The target is NapD from a Sutterella species, a protein involved in forming nitrate reductase; the sequence used may be a single domain of it.

Target sequence: MFYSGILITSKPGLFAPAADAVAKLPGVEIHQRDEENLRFVAVIEADSIQQESDLFSKIRFLPEVADAALVVHRAEGEQAPAALS

The site spans a sheet and a neighbouring helix. The target's strands supply Y3, G5, V41, V43 and the stretch from L70 to E76, while its helix runs from I49 to F61.

The starting design is a 93-residue minibinder: MSEVKAQVLEILLKFRKNKEVSFETILEAQDNSESQLALYFYIVLKSAAPKGPEAVEAEYEKLKDEMRKEGVSESILEIVKKEYQKVIKEIEQ

Its first helix lies across the sheet, its second meets the target near V71 to R74, and its third runs along the target's helix. All structures and effects on binding described here come from computation, not measurement. Swaps always name binder residues, and each mutant is compared with the parent, the best design up to that point.

## Mutant 1

In the binder's third helix, Q36 grazes the target's H73 and R74, and L39 rests against its I49 and H73. What does Q36N + L39P do?

Predicted affinity increases, and this mutant becomes the parent. N36 remains marginal, and P39 keeps the contact with H73. The binder's I43 now also reaches the target's I49 and F56, so the shorter side chains may let the helix settle closer, though neither swap can be credited alone.

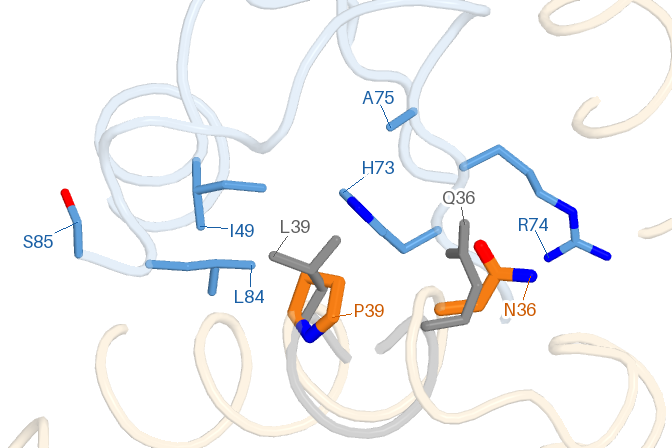
L39P and Q36N near the target's I49, H73 and R74, with old side chains gray, new ones orange and target residues blue. In every panel, a dashed line is a polar contact in that particular model; the description keeps to bonds found in a majority of the models.

## Mutant 2

The binder's L12 sits on the target's G5, I6, V41 and V71, while D31 pairs with the target's R74 and Y42 touches its I49. How does L12P + D31Y + Y42H fare?

Predicted affinity decreases sharply. P12 loses I6, Y31 touches R74 without a salt bridge, and H42 hardly reaches I49. Proline probably distorts the first helix, whose S2 and K5 also lose contacts, but the other swaps may contribute.

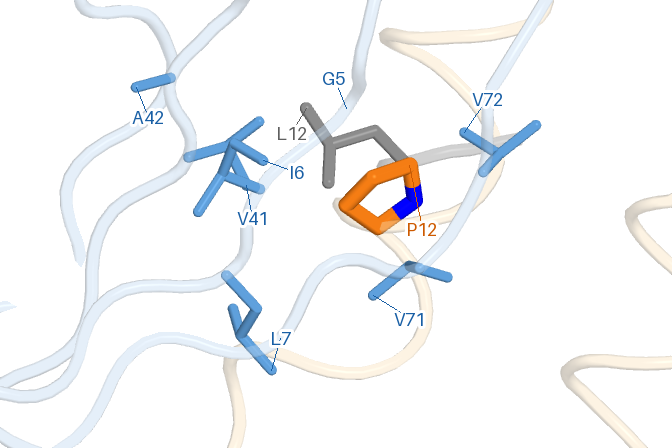
L12P beside the target's G5, I6, V41 and V71.

## Mutant 3

On the third helix, V44 touches the target's L70, and S47 nestles against the target's F56 and S57, hydrogen-bonding to its R60. Does V44Q + S47E help?

There is a large decrease in predicted affinity. Q44 still meets L70, and E47 forms a salt bridge with R60, but the binder's E59 loses its own. The bridge merely changes hands, and the longer side chains may hold the helices apart.

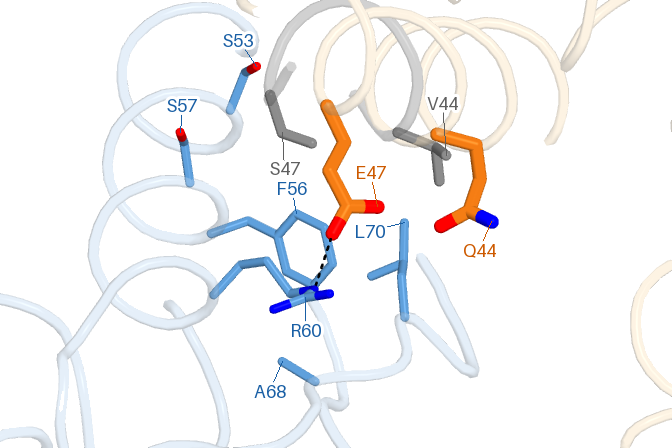
S47E and V44Q facing the target's F56, S57, R60 and L70.

## Mutant 4

L13, in the binder's first helix, leans on the target's Q32. What happens with L13E?

Predicted affinity is essentially unchanged, and the parent stays. E13 still touches Q32, although the binder's R16 loses its hydrogen bond there. This position seems exposed enough to accept a charge.

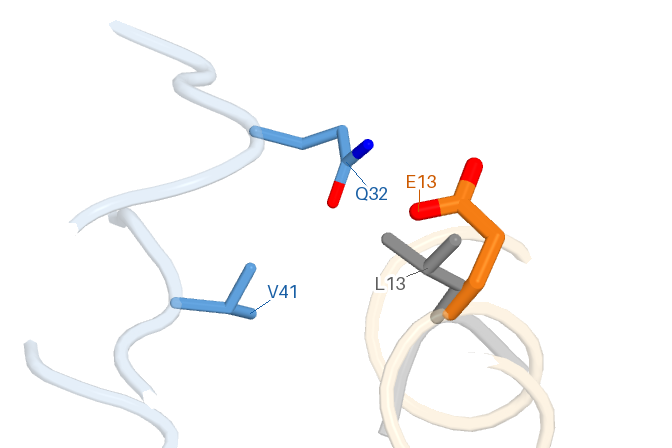
L13E near the target's Q32 and V41.

## Mutant 5

The binder's K5 lies over the target's Y3 and V43 and forms salt bridges with its E29 and E45. I11 touches the target's V72, and D31 pairs with its R74. What about K5L + I11M + D31E?

Predicted affinity decreases. M11 adds a contact with R74 and E31 preserves the salt bridge, but L5 retains only V43. Removing a positive charge from beside the target's glutamates is the likeliest cost, though it is not tested alone.

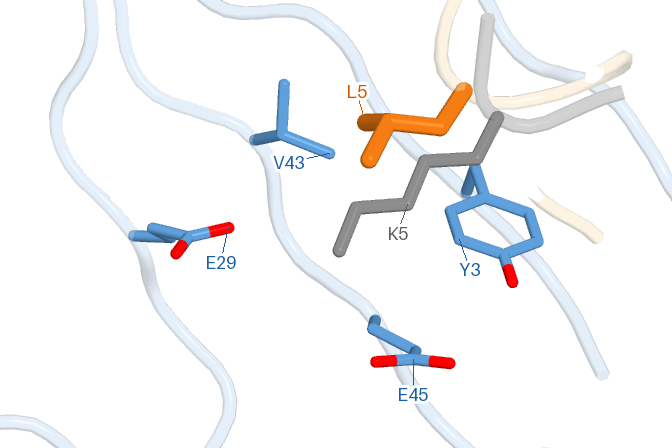
K5L among the target's Y3, E29, V43 and E45.

## Mutant 6

Q30, in the second helix, hydrogen-bonds to the target's R74 and to the backbone of its V71 and H73. What does shortening it with Q30N do?

The swap increases predicted affinity and is carried forward. N30 gives up the bond to R74 but keeps those to the backbone and gains contact with V72. The binder's V21 and A29 now meet the target's V71, suggesting that the shorter amide draws this region closer to the strand.

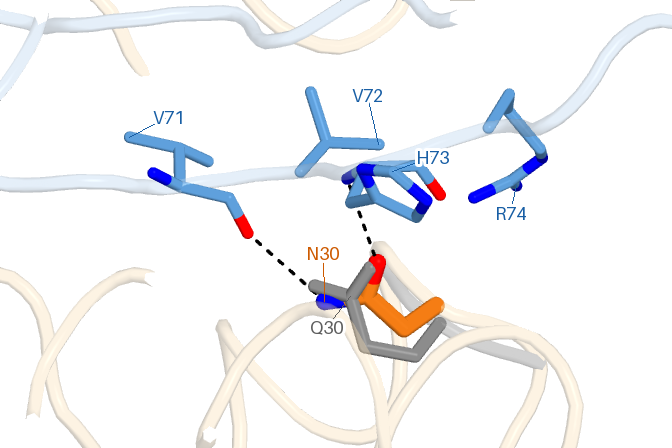
Q30N alongside the target's V71, V72, H73 and R74.

## Mutant 7

The binder's loop residue K17 only brushes the target's R39, whereas N30 bonds to the target's backbone and D31 pairs with its R74. Where does K17R + N30S + D31N land?

Predicted affinity holds about level, so the parent is kept. R17 stays peripheral, while S30 and N31 merely skim R74. New contacts from the binder's F15 and V21 to the target's V71 and A69 may compensate; the lost polar bonds appear not to be indispensable.

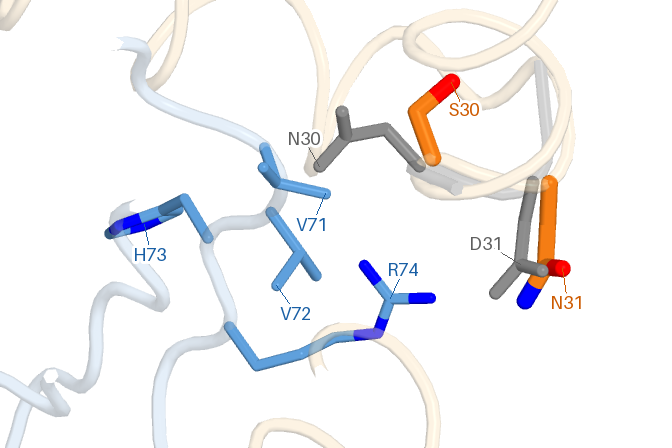
N30S and D31N near the target's V71 to R74.

## Mutant 8

I11 rests on the target's V72, N18 bonds through backbone to its R39, and A48 lies just within reach of its R60 and F61. How does I11E + N18W + A48K compare?

It decreases predicted affinity. W18 keeps the backbone bond, but E11 places a charge against nonpolar V72, and K48 brings a positive charge close to R60, as the binder's K62 now does too. Either mismatch could account for the loss.

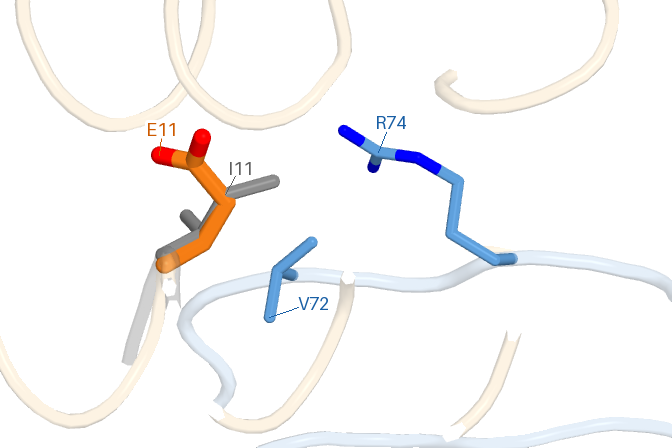
I11E beside the target's V72 and R74.

## Mutant 9

In the first helix, V8 contacts the target's Y3, V43 and R74, and L12 covers the sheet around its G5. What follows from V8E + L12M?

Predicted affinity decreases steeply, and the binder sits differently on the target. E8 retains only V43, M12 turns to the target's Q32, and the binder's S2 and K5 let go of Y3. A carboxylate on this largely nonpolar face is a plausible cause, as is the longer side chain at 12.

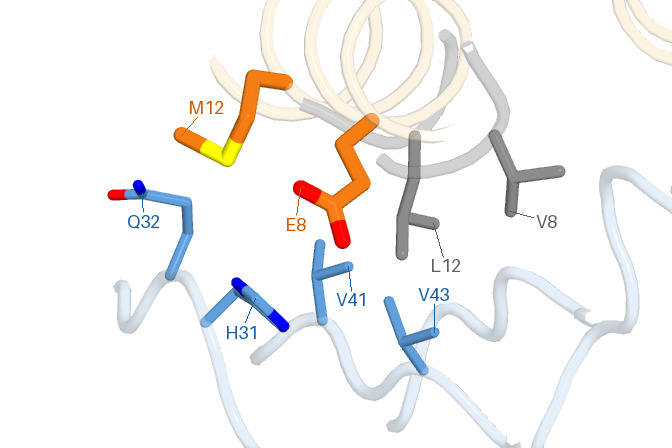
L12M and V8E near the target's H31, Q32, V41 and V43, with the old binder overlaid on the new pose.

## Mutant 10

N30 bonds to the target's strand, N36 touches its R74, and P50 scarcely meets its S57. Is N30K + N36W + P50H an improvement?

No, predicted affinity decreases. W36 spreads over the target's H73 to A75 and E78, and H50 bonds to S57 and touches F61. However, K30 finds no lasting partner, and the binder's D31 loses its salt bridge. Lysine may be too long and too positive for a spot beside the target's R74.

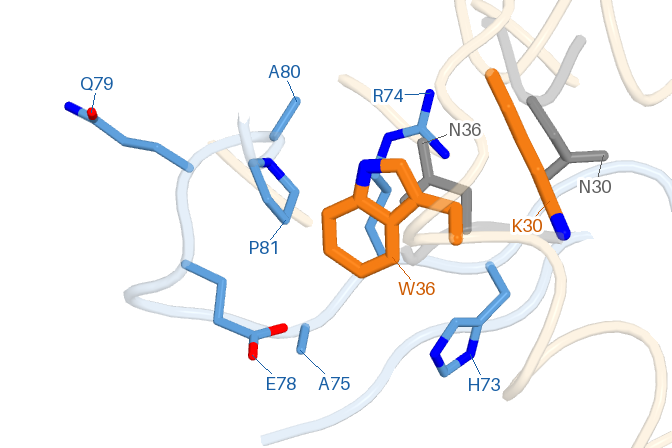
N36W and N30K near the target's H73, R74, A75 and E78.

## Mutant 11

L12 lies over the target's G5, L13 touches its Q32, and E59, in the binder's fourth helix, pairs with its R60. What is the effect of L12F + L13M + E59A?

A large decrease in predicted affinity results. F12 reaches further, to the target's L7 and V72, while M13 nearly loses Q32 and A59 loses R60. The binder's V8 leaves the target's Y3 and V43, so the ring may be propping the helix up. The missing salt bridge could also matter.

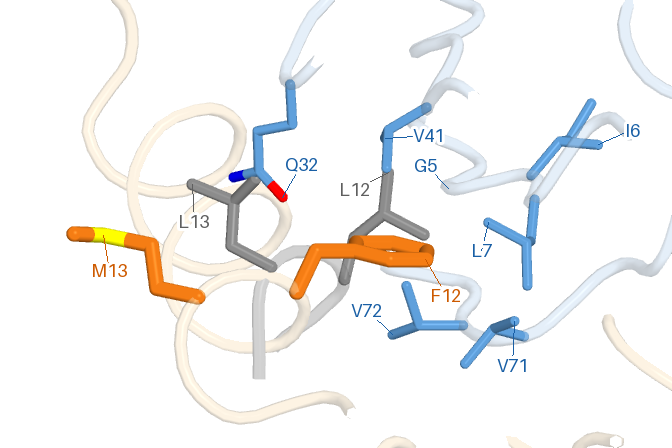
L12F and L13M near the target's G5, L7, Q32, V41 and V72.

## Mutant 12

The binder's I43 is lodged among the target's I49, E52, S53, F56, L70 and H73. K46 touches the target's S53, and E59 pairs with its R60. How does I43P + K46V + E59Y do?

Predicted affinity decreases greatly. P43 keeps only F56 and L70, V46 moves to R60 and F61, and Y59 has no stable partner. Proline probably both underfills the pocket and disturbs the helix, since the binder's S47 loses its backbone bonds as well.

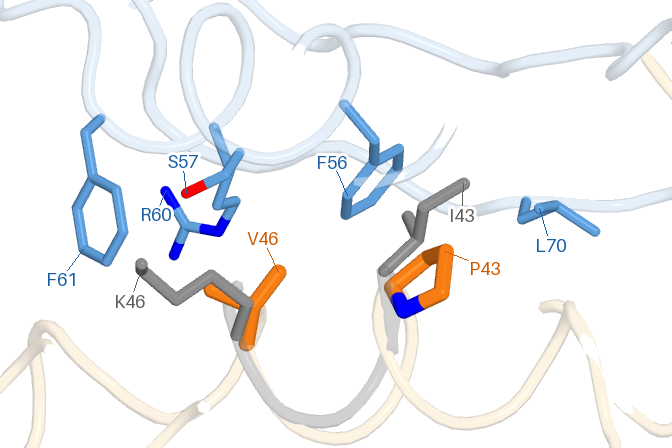
I43P and K46V near the target's F56, R60, F61 and L70, with the old binder overlaid on the new pose.

## Mutant 13

V4 touches the target's Y3, R74 and E76; A29 meets its V71 and V72 and bonds through backbone to R74; N36 also contacts R74. What comes of V4L + A29G + N36D?

The combination decreases predicted affinity markedly. L4 trades R74 for the target's A75, G29 keeps only the backbone bond, and D36 drifts out of contact. Glycine removes a methyl group from the interface and may loosen the second helix, while leucine may crowd the first.

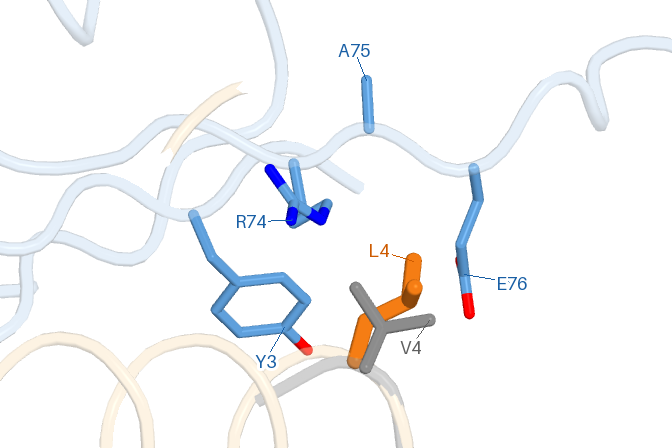
V4L beside the target's Y3, R74, A75 and E76.

## Mutant 14

R16, in the loop after the first helix, touches the target's Q32 and bonds through backbone to its R39, while N36 lies against its R74. Does R16F + N36D change things?

Predicted affinity hardly moves, and the parent remains. F16 makes broad contact, including with the target's L7, F40 and V41, and D36 shifts to the target's P81. The binder's N18 and V21 lose contacts, so gains and losses may cancel. N36D is tolerated here, which points toward the other swaps in mutant 13.

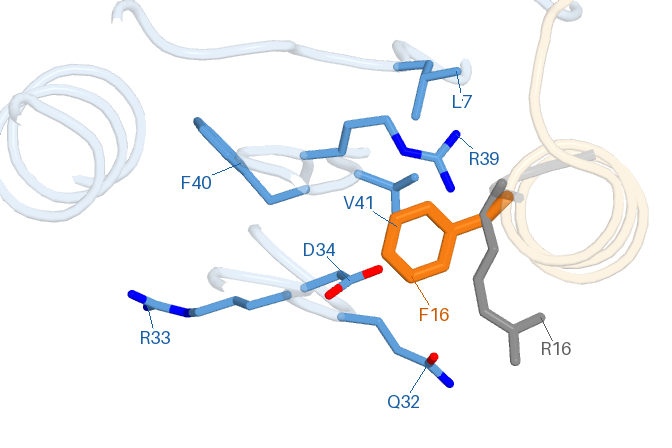
R16F among the target's L7, Q32, R39, F40 and V41.

## Mutant 15

L12 faces the target's G5, I6, V41 and V71. What does L12R do on its own?

Predicted affinity decreases sharply. R12 abandons that patch and only grazes the target's Q32, and the binder's K5 loses the target's V43 and E45. A long, charged side chain apparently cannot be accommodated between helix and sheet.

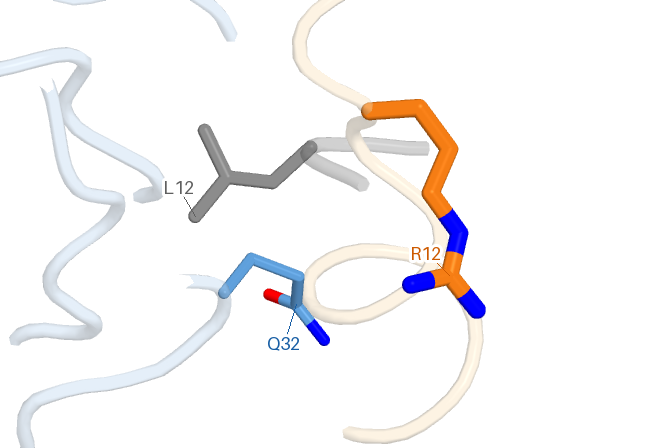
L12R near the target's Q32, with the old binder overlaid on the new pose.

## Mutant 16

R16 contacts the target's Q32 and R39, and K46 rests on its S53. How does R16K + K46P turn out?

The decrease in predicted affinity is large. K16 hydrogen-bonds to Q32 and touches the target's D34 and V41, while P46 all but loses S53. Since position 16 accepts even phenylalanine, a proline disrupting the third helix is the stronger suspect.

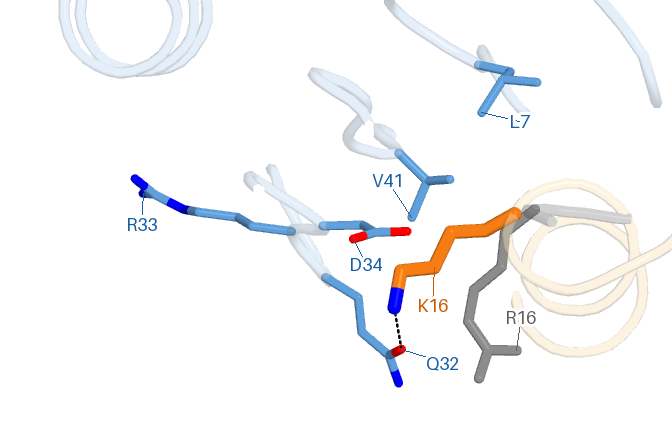
R16K near the target's Q32, D34 and V41.

## Mutant 17

L12 covers the patch around the target's G5, A48 brushes its R60 and F61, and E66, in the fourth helix, has no regular contact with it. What does L12A + A48V + E66R bring?

Predicted affinity increases, making this the new parent. A12 touches only G5, and the binder's L13 now reaches the target's V41. V48 settles against F61, while R66 stays out of contact. Alanine may let the first helix lie closer, and valine suits an aromatic neighbour, but their shares cannot be separated.

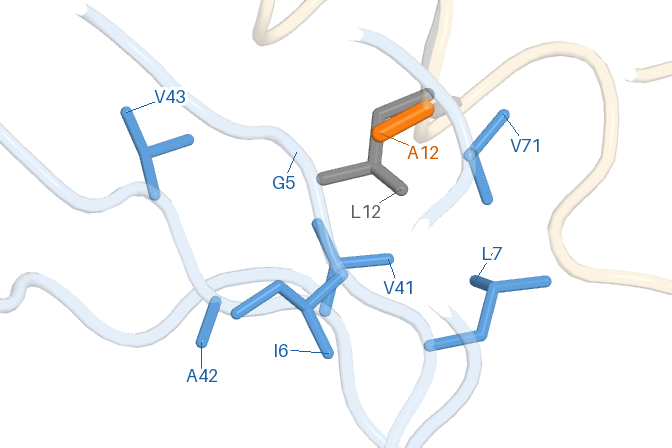
L12A over the target's G5, I6, V41 and V71.

## Mutant 18

S2 hydrogen-bonds to the target's Y3 and E76, and L9 touches its H31 and V43. Y40 lies against the target's L70 and V71, bonding to the L70 backbone. What happens with S2L + L9S + Y40M?

Predicted affinity decreases substantially. L2 loses hold of the target, S9 bonds to H31 but leaves V43, and M40 adds contact with the target's H73 but forfeits the backbone bond. Each swap seems to put the wrong chemistry in place, and no single one can be blamed.

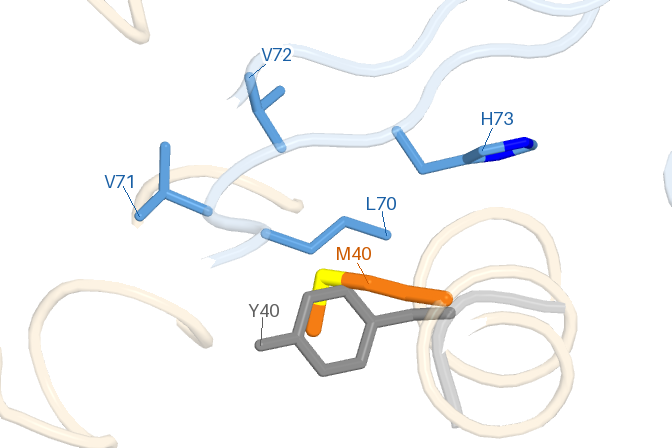
Y40M beside the target's L70, V71 and H73.

## Mutant 19

Y40 bonds to the target's backbone at L70 and touches its L70 and V71, while V44 also meets L70. How does the more polar Y40N + V44T perform?

It gives a decrease in predicted affinity. N40 bonds to the backbone of both L70 and V71, and T44 leaves L70 for a backbone bond with the target's R60. The added hydrogen bonds probably fail to repay the nonpolar contact lost around L70.

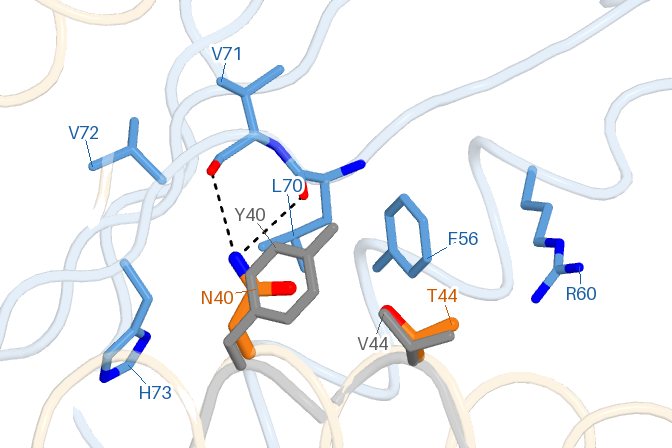
Y40N and V44T near the target's R60, L70 and V71.

## What the target wants

The best design is mutant 17, which carries L12A + Q30N + Q36N + L39P + A48V + E66R and has a far higher predicted affinity than the start.

Its sequence: MSEVKAQVLEIALKFRKNKEVSFETILEANDNSESNLAPYFYIVLKSVAPKGPEAVEAEYEKLKDRMRKEGVSESILEIVKKEYQKVIKEIEQ

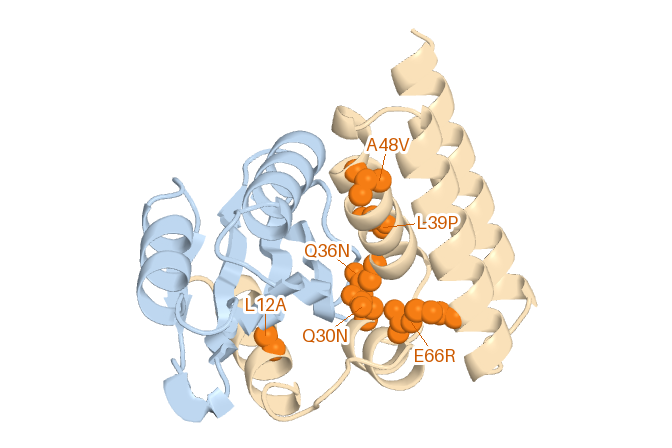
The final complex, with the target pale blue, the binder pale orange and side chains that differ from the start as orange spheres.

Because most swaps come in groups, many of the preferences are inferences. On the first helix, the predictions favor compact nonpolar residues at binder positions 4, 8, 9 and 11, with S2 bonding to the target's Y3 and K5 pairing with its E29 and E45. Position 12, opposite the target's G5, carries alanine in the best design; arginine there is very costly, and phenylalanine, methionine and proline appear only in poor mutants.

Along the target's L70 to R74, the predictions favor A29, asparagine over glutamine at 30, and Y40, which combines nonpolar contact with a bond to the backbone. Against the target's helix and L70, they favor nonpolar I43, V44 and V48, a small S47, and E59 opposite the target's R60. Binder positions 13, 16, 31 and 36 appear more forgiving.

The predictions argue against charges on the nonpolar sheet, positive residues beside the target's R60, and proline at binder positions 12, 43 or 46, although it is accepted at 39. Throughout, they favor a close fit over larger side chains that simply touch more of the target.